Interviewer: How does a nanobody grip a helical surface where leucines and aromatic rings lie among charged side chains? That is the problem at this site on a diguanylate cyclase from Desulfobacter hydrogenophilus.

The target: MAAGYLPVTLFRHETAGYALHFLNLTKRYGEKVCVLMLDIDKFKDVNDTFGHDCGDAVLTQLCSLVSKKLRRVDVFGRWGGEEFIVICPGTSLENGVKVAESLRSKVEAHSFTPVPQVTVSLGVSAFHKNDHAYCDALKRADVALYESKRTGRNRVSSRCDEKKIN

The starting nanobody: QVQLVESGGGLVQAGGSLRLSCTASGYTFGIILMAWYRQAPGKERELVAAILNDVYTIYADSVKGRFTISRDNTKNTVSLQMDSLKPEDTAVYYCNAERLDLRQLTITIFWGQGTQVTVSS

Here is the predicted structure of the unmutated complex.
């Protein structure tokens, strides 16, 4: 793989393409598809304290942990420097939160060499048939991710379409 | 720019089986979904089964447990094994492929010409 130290993950553009396709599955067939945004907590501090080689090792180990937890049909892509997206077809928002919490817990418990502990914050959403574009679900997940960071990090938050409740 | 060629249709008695095959040729890079649709006389075209890559499948309720979709990604071939066929399965079956264009973030849809399946009682 051309990415060097990282396990195979999709680039942002490829991940966006899959997100577009999964939105179409939701719209045409009513498939439940959830989206997770994952960000490494205080990753700049890891780089500043342990150096970029150690930061790269954290990224590689994180990608390995996440990939091993995911199904073959799940999409795992790098969205930014320390920000990742997971897309899970056939998965409700509720079950997506459970997947996200499982990932959070596994990362928290892992001993990152040489960094003593790394945590992640996650935001969860789902595609909705009324979404205008694939990025609508990503925006909801991003809002949830921001809430996780704002409320203390190392946690999962979700965002659903509360407007449809009434 | 993508050609879809179906084969395997025909006449079969109720309770029988058929296997449809469809091969994509031409510029096939980026085909991420292949599917079978069918259209009976006087009805709208409807999804029968779809497969993303070679593992994630979707089936219409009317065919679950009787039909199996499979895909060989290396040959861009999709197959539909149809077992326990009923007269209501009679239709023209169309191969479908969706290609993702990563530069434009668009999906282009291709259709085959269709193959007739007739189930007699």
């Amino acid at each position: 793989m051309a990415a060097g130290y990282l396990p195979v993950t999709l680039f942002r553009h490829e991940t966006a393409g899959y997100a577009l396709h999964f939105l179409n599955l939701t719209k045409r067939y009513g498939e439940k598809v959830c989206v997770l945004m994952l960000d490494i907590d205080k990753f700049k501090d890891v780089n500043d304290t342990f150096g970029h080689d150690c930061g790269d090792a954290v990224l590689t180990q994180l990608c390995s942990l996440v990939s091993k937890k995911l199904r073959r049909v799940d999409v795992f892509g790098r969205w930014g420097g320390e920000e990742f997206i997971v897309i899970c077809p056939g998965t409700s928002l509720e079950n997506g939160v459970k997947v996200a919490e499982s990932l959070r817990s596994k990362v928290e418990a892992h001993s990152f060499t040489p960094v003593p502990q790394v945590t992640v914050s996650l935001g969860v959403s789902a595609f909705h048939k009324n979404d205008h574009a694939y990025c609508d679900a990503l925006k909801r997940a991003d809002v949830a991710l921001y809430e996780s960071k704002r409320t203390g990090r190392n946690r999962v938050s979700s965002r659903c379409d509360e407007k449809k409740i009434n | 720019q993508v050609q879809l060629v179906e084969s395997g249709g025909g006449l079969v008695q109720a309770g029988g089986s058929l296997r449809l095959s469809c091969t994509a040729s031409g510029y096939t890079f980026g085909i991420i979904l292949m599917a079978w649709y069918r259209q009976a006389p006087g009805k709208e075209r409807e999804l029968v089964a779809a497969i993303l890559n070679d593992v994630y499948t979707i089936y219409a309720d009317s065919v679950k447990g009787r039909f199996t979709i499979s895909r060989d990604n290396t040959k861009n071939t999709v197959s539909l094994q149809m077992d326990s066929l009923k007269p209501e399965d009679t239709a023209v079956y169309y191969c479908n492929a969706e290609r993702l264009d990563l530069r434009q973030l668009t999906i282009t849809i291709f259709w085959g010409q269709g193959t007739q399946v007739t189930v007699s009682s």

Designer: It has to cover the greasy patches while giving buried polar groups partners. All structures and binding outcomes here come from computation, not measurement. Numbering runs sequentially along each chain, without an antibody scheme.

Interviewer: What does L52D/N53Y do in CDR2?

Designer: It gives a better predicted binder, which becomes the incumbent, the design that subsequent mutations build on. Leu52 rests against target Phe22, whereas Asp52 only grazes it and His21. Asn53 brushes target Tyr18, while Tyr53 finds no lasting partner. The benefit may be indirect, since framework Tyr37, for example, gains a hydrogen bond to target Arg28.

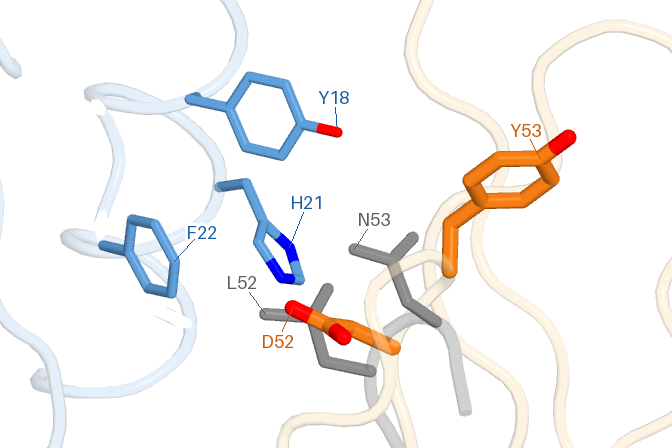
L52D/N53Y near target Tyr18, His21 and Phe22, with old side chains gray, new ones orange and target residues blue. Here and below, any dashes link polar atoms that lie close in one sampled model; some don't hold up in repeat predictions, and the text doesn't count them.

Interviewer: And D54E/L105G, spanning CDR2 and CDR3?

Designer: That mutant is a far poorer predicted binder. The longer Glu54 loses Asp54's hydrogen bond to target Tyr18. Glycine removes the leucine that covers target Ala16 and Tyr134, and may loosen the loop. Either mutation could be responsible.

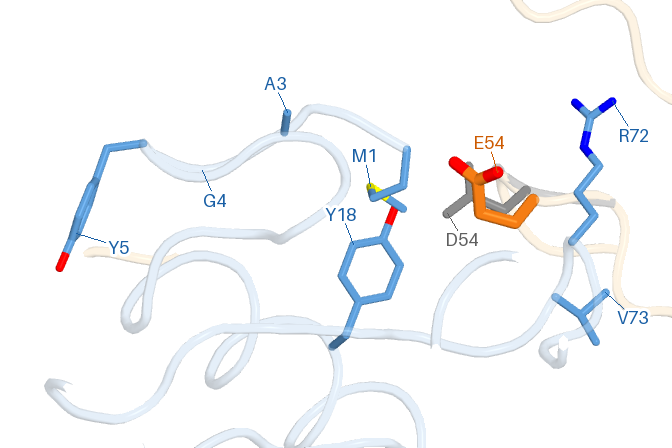
D54E beside target Tyr18, Arg72 and Val73.

Interviewer: What about L100Y/L102V in CDR3?

Designer: A much poorer predicted binder results. In the incumbent, Leu100 lies over target Gly17 and Leu102 against target Glu14. The mutant cannot be placed reliably, so its contacts offer no explanation.

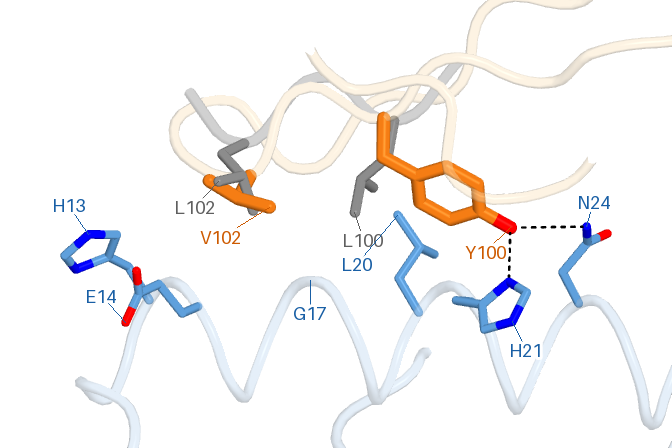
L100Y/L102V with target Glu14, Gly17 and His21.

Interviewer: How does E98D/Q104R fare in that loop?

Designer: It is a better predicted binder, and both mutations are kept. The shorter Asp98 preserves the glutamate's salt bridge to target Arg28 and hydrogen bond to target Asn24, while binder Asn96 gains a bond to that arginine. Position 104 has no steady partner either way. A shorter acid may suit this polar patch, but its effect isn't isolated.

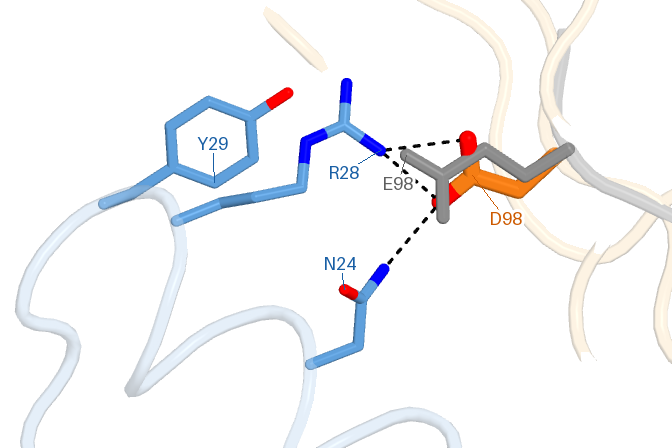
E98D facing target Asn24, Arg28 and Tyr29.

Interviewer: What comes of I32Y/I109E, in CDR1 and CDR3?

Designer: The pair makes a far poorer predicted binder. Tyr32 meets target Tyr18 and His21 as isoleucine does, and Glu109 turns a glancing contact with target Arg28 into a salt bridge. However, binder Leu100 leaves target Gly17, and binder Tyr56 loses packing against target Gly90, suggesting a disturbed fit.

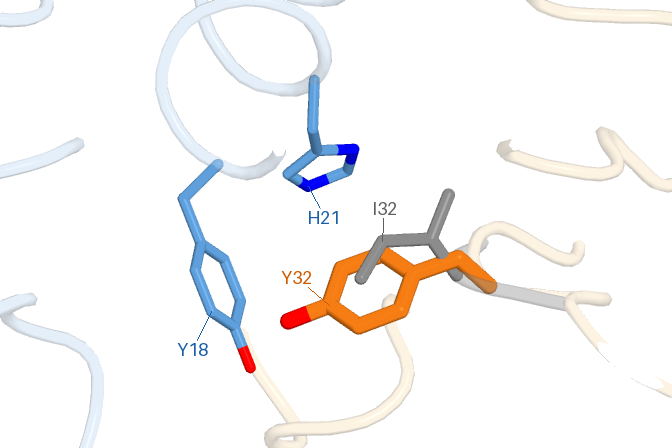
I32Y against target Tyr18 and His21.

Interviewer: And L100H alone?

Designer: This is a much poorer predicted binder. His100 leans on target His21 instead of Gly17, and binder Leu105 loses target Ala16. Glycine leaves a shallow hollow on a helix, which leucine plausibly fills better than a flat, polar ring.

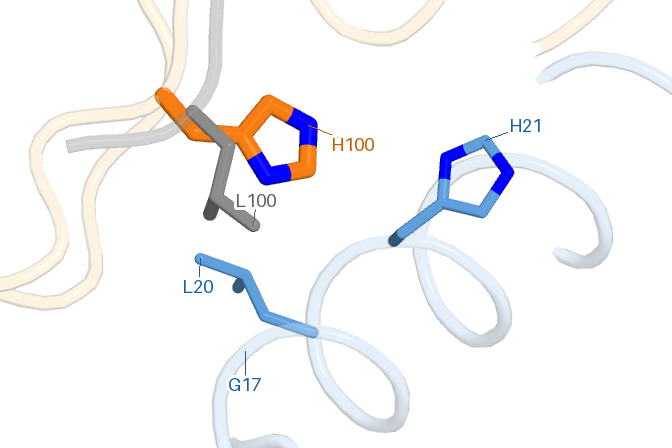
L100H near target Gly17, Leu20 and His21.

Interviewer: What happens with I58K/I107T, in CDR2 and CDR3?

Designer: The design becomes a far poorer predicted binder, with no trustworthy placement. In the incumbent, Ile58 touches target Leu25, Tyr29 and Glu31, and Ile107 touches target Leu20 and Asn24. Lysine and threonine probably sacrifice hydrophobic cover, though their effects can't be separated.

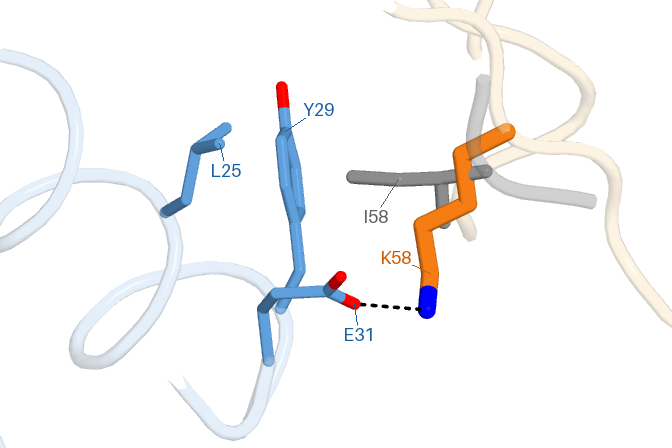
I58K beside target Leu25, Tyr29 and Glu31.

Interviewer: How about Y56N/I58Y in CDR2?

Designer: It too is a far poorer predicted binder, and its position on the target is uncertain. The incumbent's Tyr56 nestles among target Leu25, Val73 and Pro89, hydrogen bonding to Glu31 and the Gly90 backbone. Asparagine is probably too short for both jobs, and a ring at 58 may add crowding.

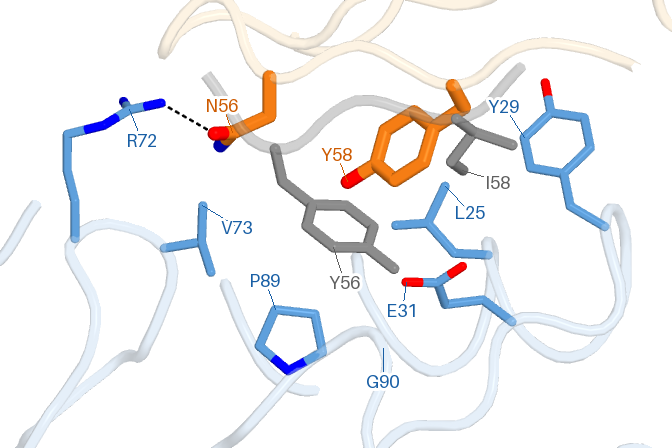
Y56N/I58Y among target Leu25, Tyr29, Glu31, Val73, Pro89 and Gly90.

Interviewer: What does I32R do in CDR1?

Designer: It yields a much poorer predicted binder. Arg32 still reaches target Tyr18 and His21, but binder Leu33 loses that histidine and binder Asp54 loses its bond to that tyrosine. A long, charged side chain seems to unsettle neighbours that compact isoleucine accommodates.

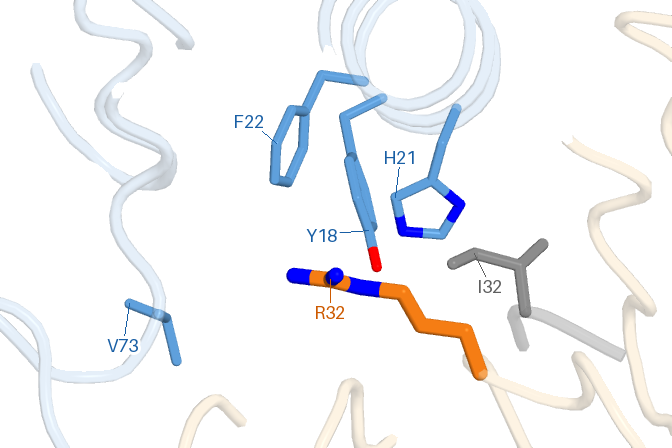
I32R with target Tyr18, His21, Phe22 and Val73.

Interviewer: And F29S/D54A, across CDR1 and CDR2?

Designer: A better predicted binder emerges and becomes the incumbent. Ala54 trades the hydrogen bond to target Tyr18 for nonpolar contact with target Val73, while binder Asp52 and Tyr53 settle against target His21 and Tyr18, respectively. Shedding a charge may let CDR2 sit closer. Binder position 29 makes no steady contact before or after, though it could act indirectly.

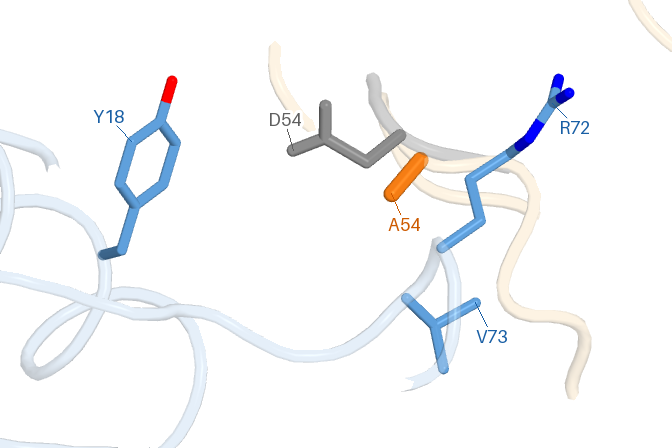
D54A near target Tyr18, Arg72 and Val73.

Interviewer: What follows from L100Q/L105I in CDR3?

Designer: The mutant is a far poorer predicted binder. Gln100 stays over target Gly17 and adds a hydrogen bond to its backbone. Ile105 keeps target His13, Ala16 and Tyr134 and adds Leu20. These contacts don't explain the drop, though burying an amide may be costly, and binder Tyr53 loses target His21.

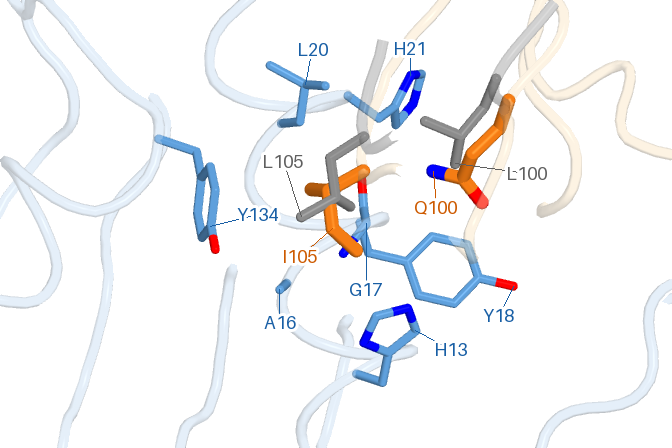
L100Q/L105I along target His13, Ala16, Gly17, Leu20 and Tyr134.

Interviewer: And L100Y/L102Y?

Designer: Those rings make a much poorer predicted binder. Tyr100 leaves target Gly17 for Leu20 and His21, hydrogen bonding to His21 and Asn24. Tyr102 covers that glycine but lacks Leu102's backbone bond to target His13. Binder Tyr53 also loses target Tyr18 and His21, so the added bulk may shift the interface.

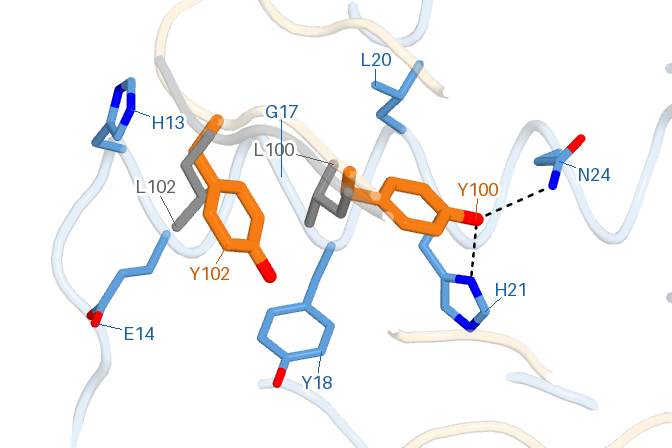
L100Y/L102Y beside target His13, Gly17, Leu20, His21 and Asn24.

Interviewer: How does L105V/I107N compare?

Designer: It is a poorer predicted binder, though the drop is less severe. Val105 exchanges target His13 for Leu20. Asn107 hydrogen bonds to target Asn24 but gives up isoleucine's contact with Leu20 and His21. The new bond apparently doesn't repay the lost nonpolar cover.

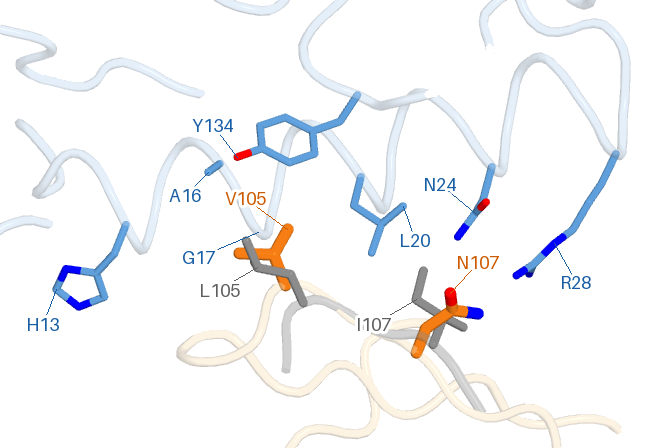
L105V/I107N near target His13, Ala16, Leu20 and Asn24.

Interviewer: What about I109E by itself?

Designer: That gives a better predicted binder and a new incumbent. Like isoleucine, Glu109 only skims target Arg28, and binder Tyr37 and Asn96 lose their bonds to that arginine. Contacts don't explain the gain, but longer-range charge attraction might. This points to I32Y as the liability in the earlier pair, although the background differs.

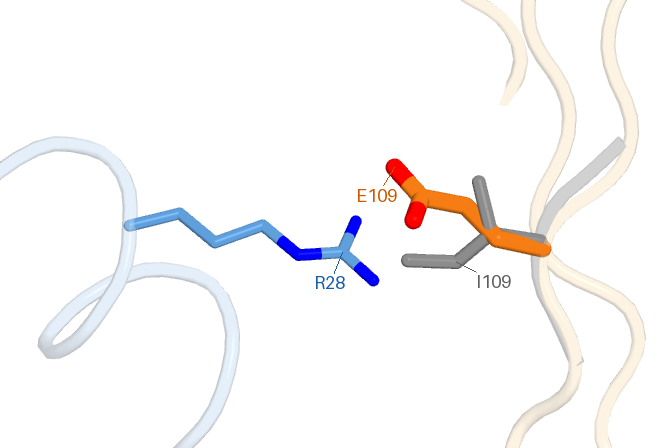
I109E beside target Arg28.

Interviewer: What does D52E/Y53G do in CDR2?

Designer: It produces a far poorer predicted binder. Glu52 retains aspartate's hydrogen bond to target His21 and also reaches Phe22, but glycine removes the ring covering target Tyr18 and His21. Binder Tyr56 and Ile58 both lose target Leu25. The missing ring is a plausible cause.

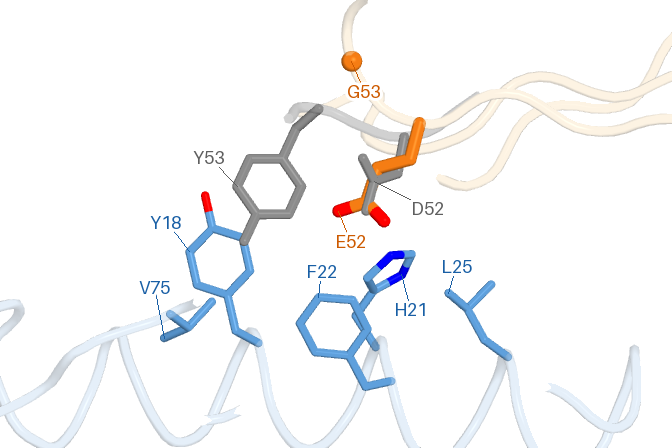
D52E/Y53G facing target Tyr18, His21, Phe22 and Leu25.

Interviewer: And I32Y/T106S, in CDR1 and CDR3?

Designer: This mutant is also a much poorer predicted binder. Tyr32 keeps target Tyr18 and His21, and Ser106, like threonine, hardly reaches target Leu20. Elsewhere, binder Ile58 loses target Leu25. Every mutant enlarging Ile32 fares badly, suggesting limited room there.

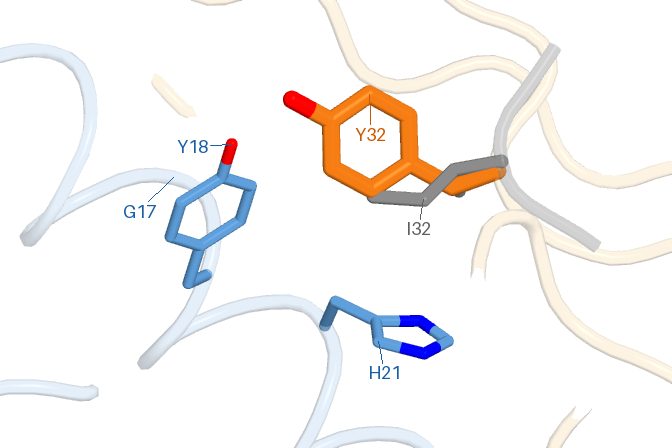
I32Y near target Gly17, Tyr18 and His21.

Interviewer: How about D52L/Y53G?

Designer: The result is a far poorer predicted binder. Leu52 touches target Tyr18 and Phe22 but cannot make aspartate's hydrogen bond to His21, and Gly53 again loses the ring's contacts. The shared Y53G suggests that Tyr53 matters, although neither mutant isolates it.

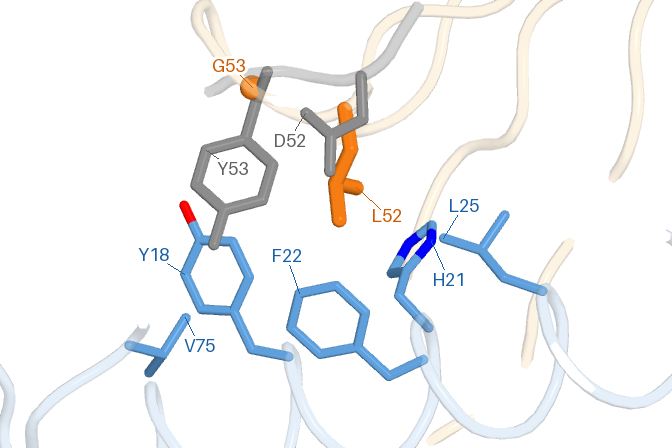
D52L/Y53G with target Tyr18, His21 and Phe22.

Interviewer: Which design comes out best overall?

Designer: The incumbent carrying F29S/L52D/N53Y/D54A/E98D/Q104R/I109E. It is a far better predicted binder than the starting nanobody, with a confidently modelled interface.

Its sequence: QVQLVESGGGLVQAGGSLRLSCTASGYTSGIILMAWYRQAPGKERELVAAIDYAVYTIYADSVKGRFTISRDNTKNTVSLQMDSLKPEDTAVYYCNADRLDLRRLTITEFWGQGTQVTVSS

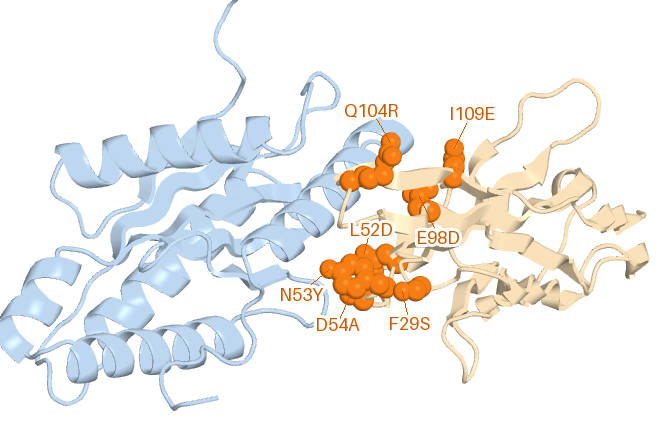
The whole final complex, with the target pale blue, the binder pale orange and mutated side chains as orange spheres.

Interviewer: So what does this target want from a binder?

Designer: The predictions favor aliphatic side chains along the target helix: binder Ile32 against Tyr18 and His21, Leu100 over Gly17, Leu105 by His13 and Ala16, Ile107 on Leu20, and Ile58 by Leu25 and Tyr29. Framework Tyr37 and Leu47 also meet target Tyr29.

In CDR2, they favor Tyr56 both packing and hydrogen bonding around target Glu31 and Gly90, Asp52 bonding to target His21, Tyr53 covering target Tyr18, and a small Ala54 beside target Val73. Acids at binder positions 98 and 109 suit target Arg28.

They disfavor larger residues at binder position 32, rings or polar groups at 100, and combinations that strip down 53, 56, 105 or 107. An extra hydrogen bond or salt bridge is not expected to improve binding when the surrounding packing suffers.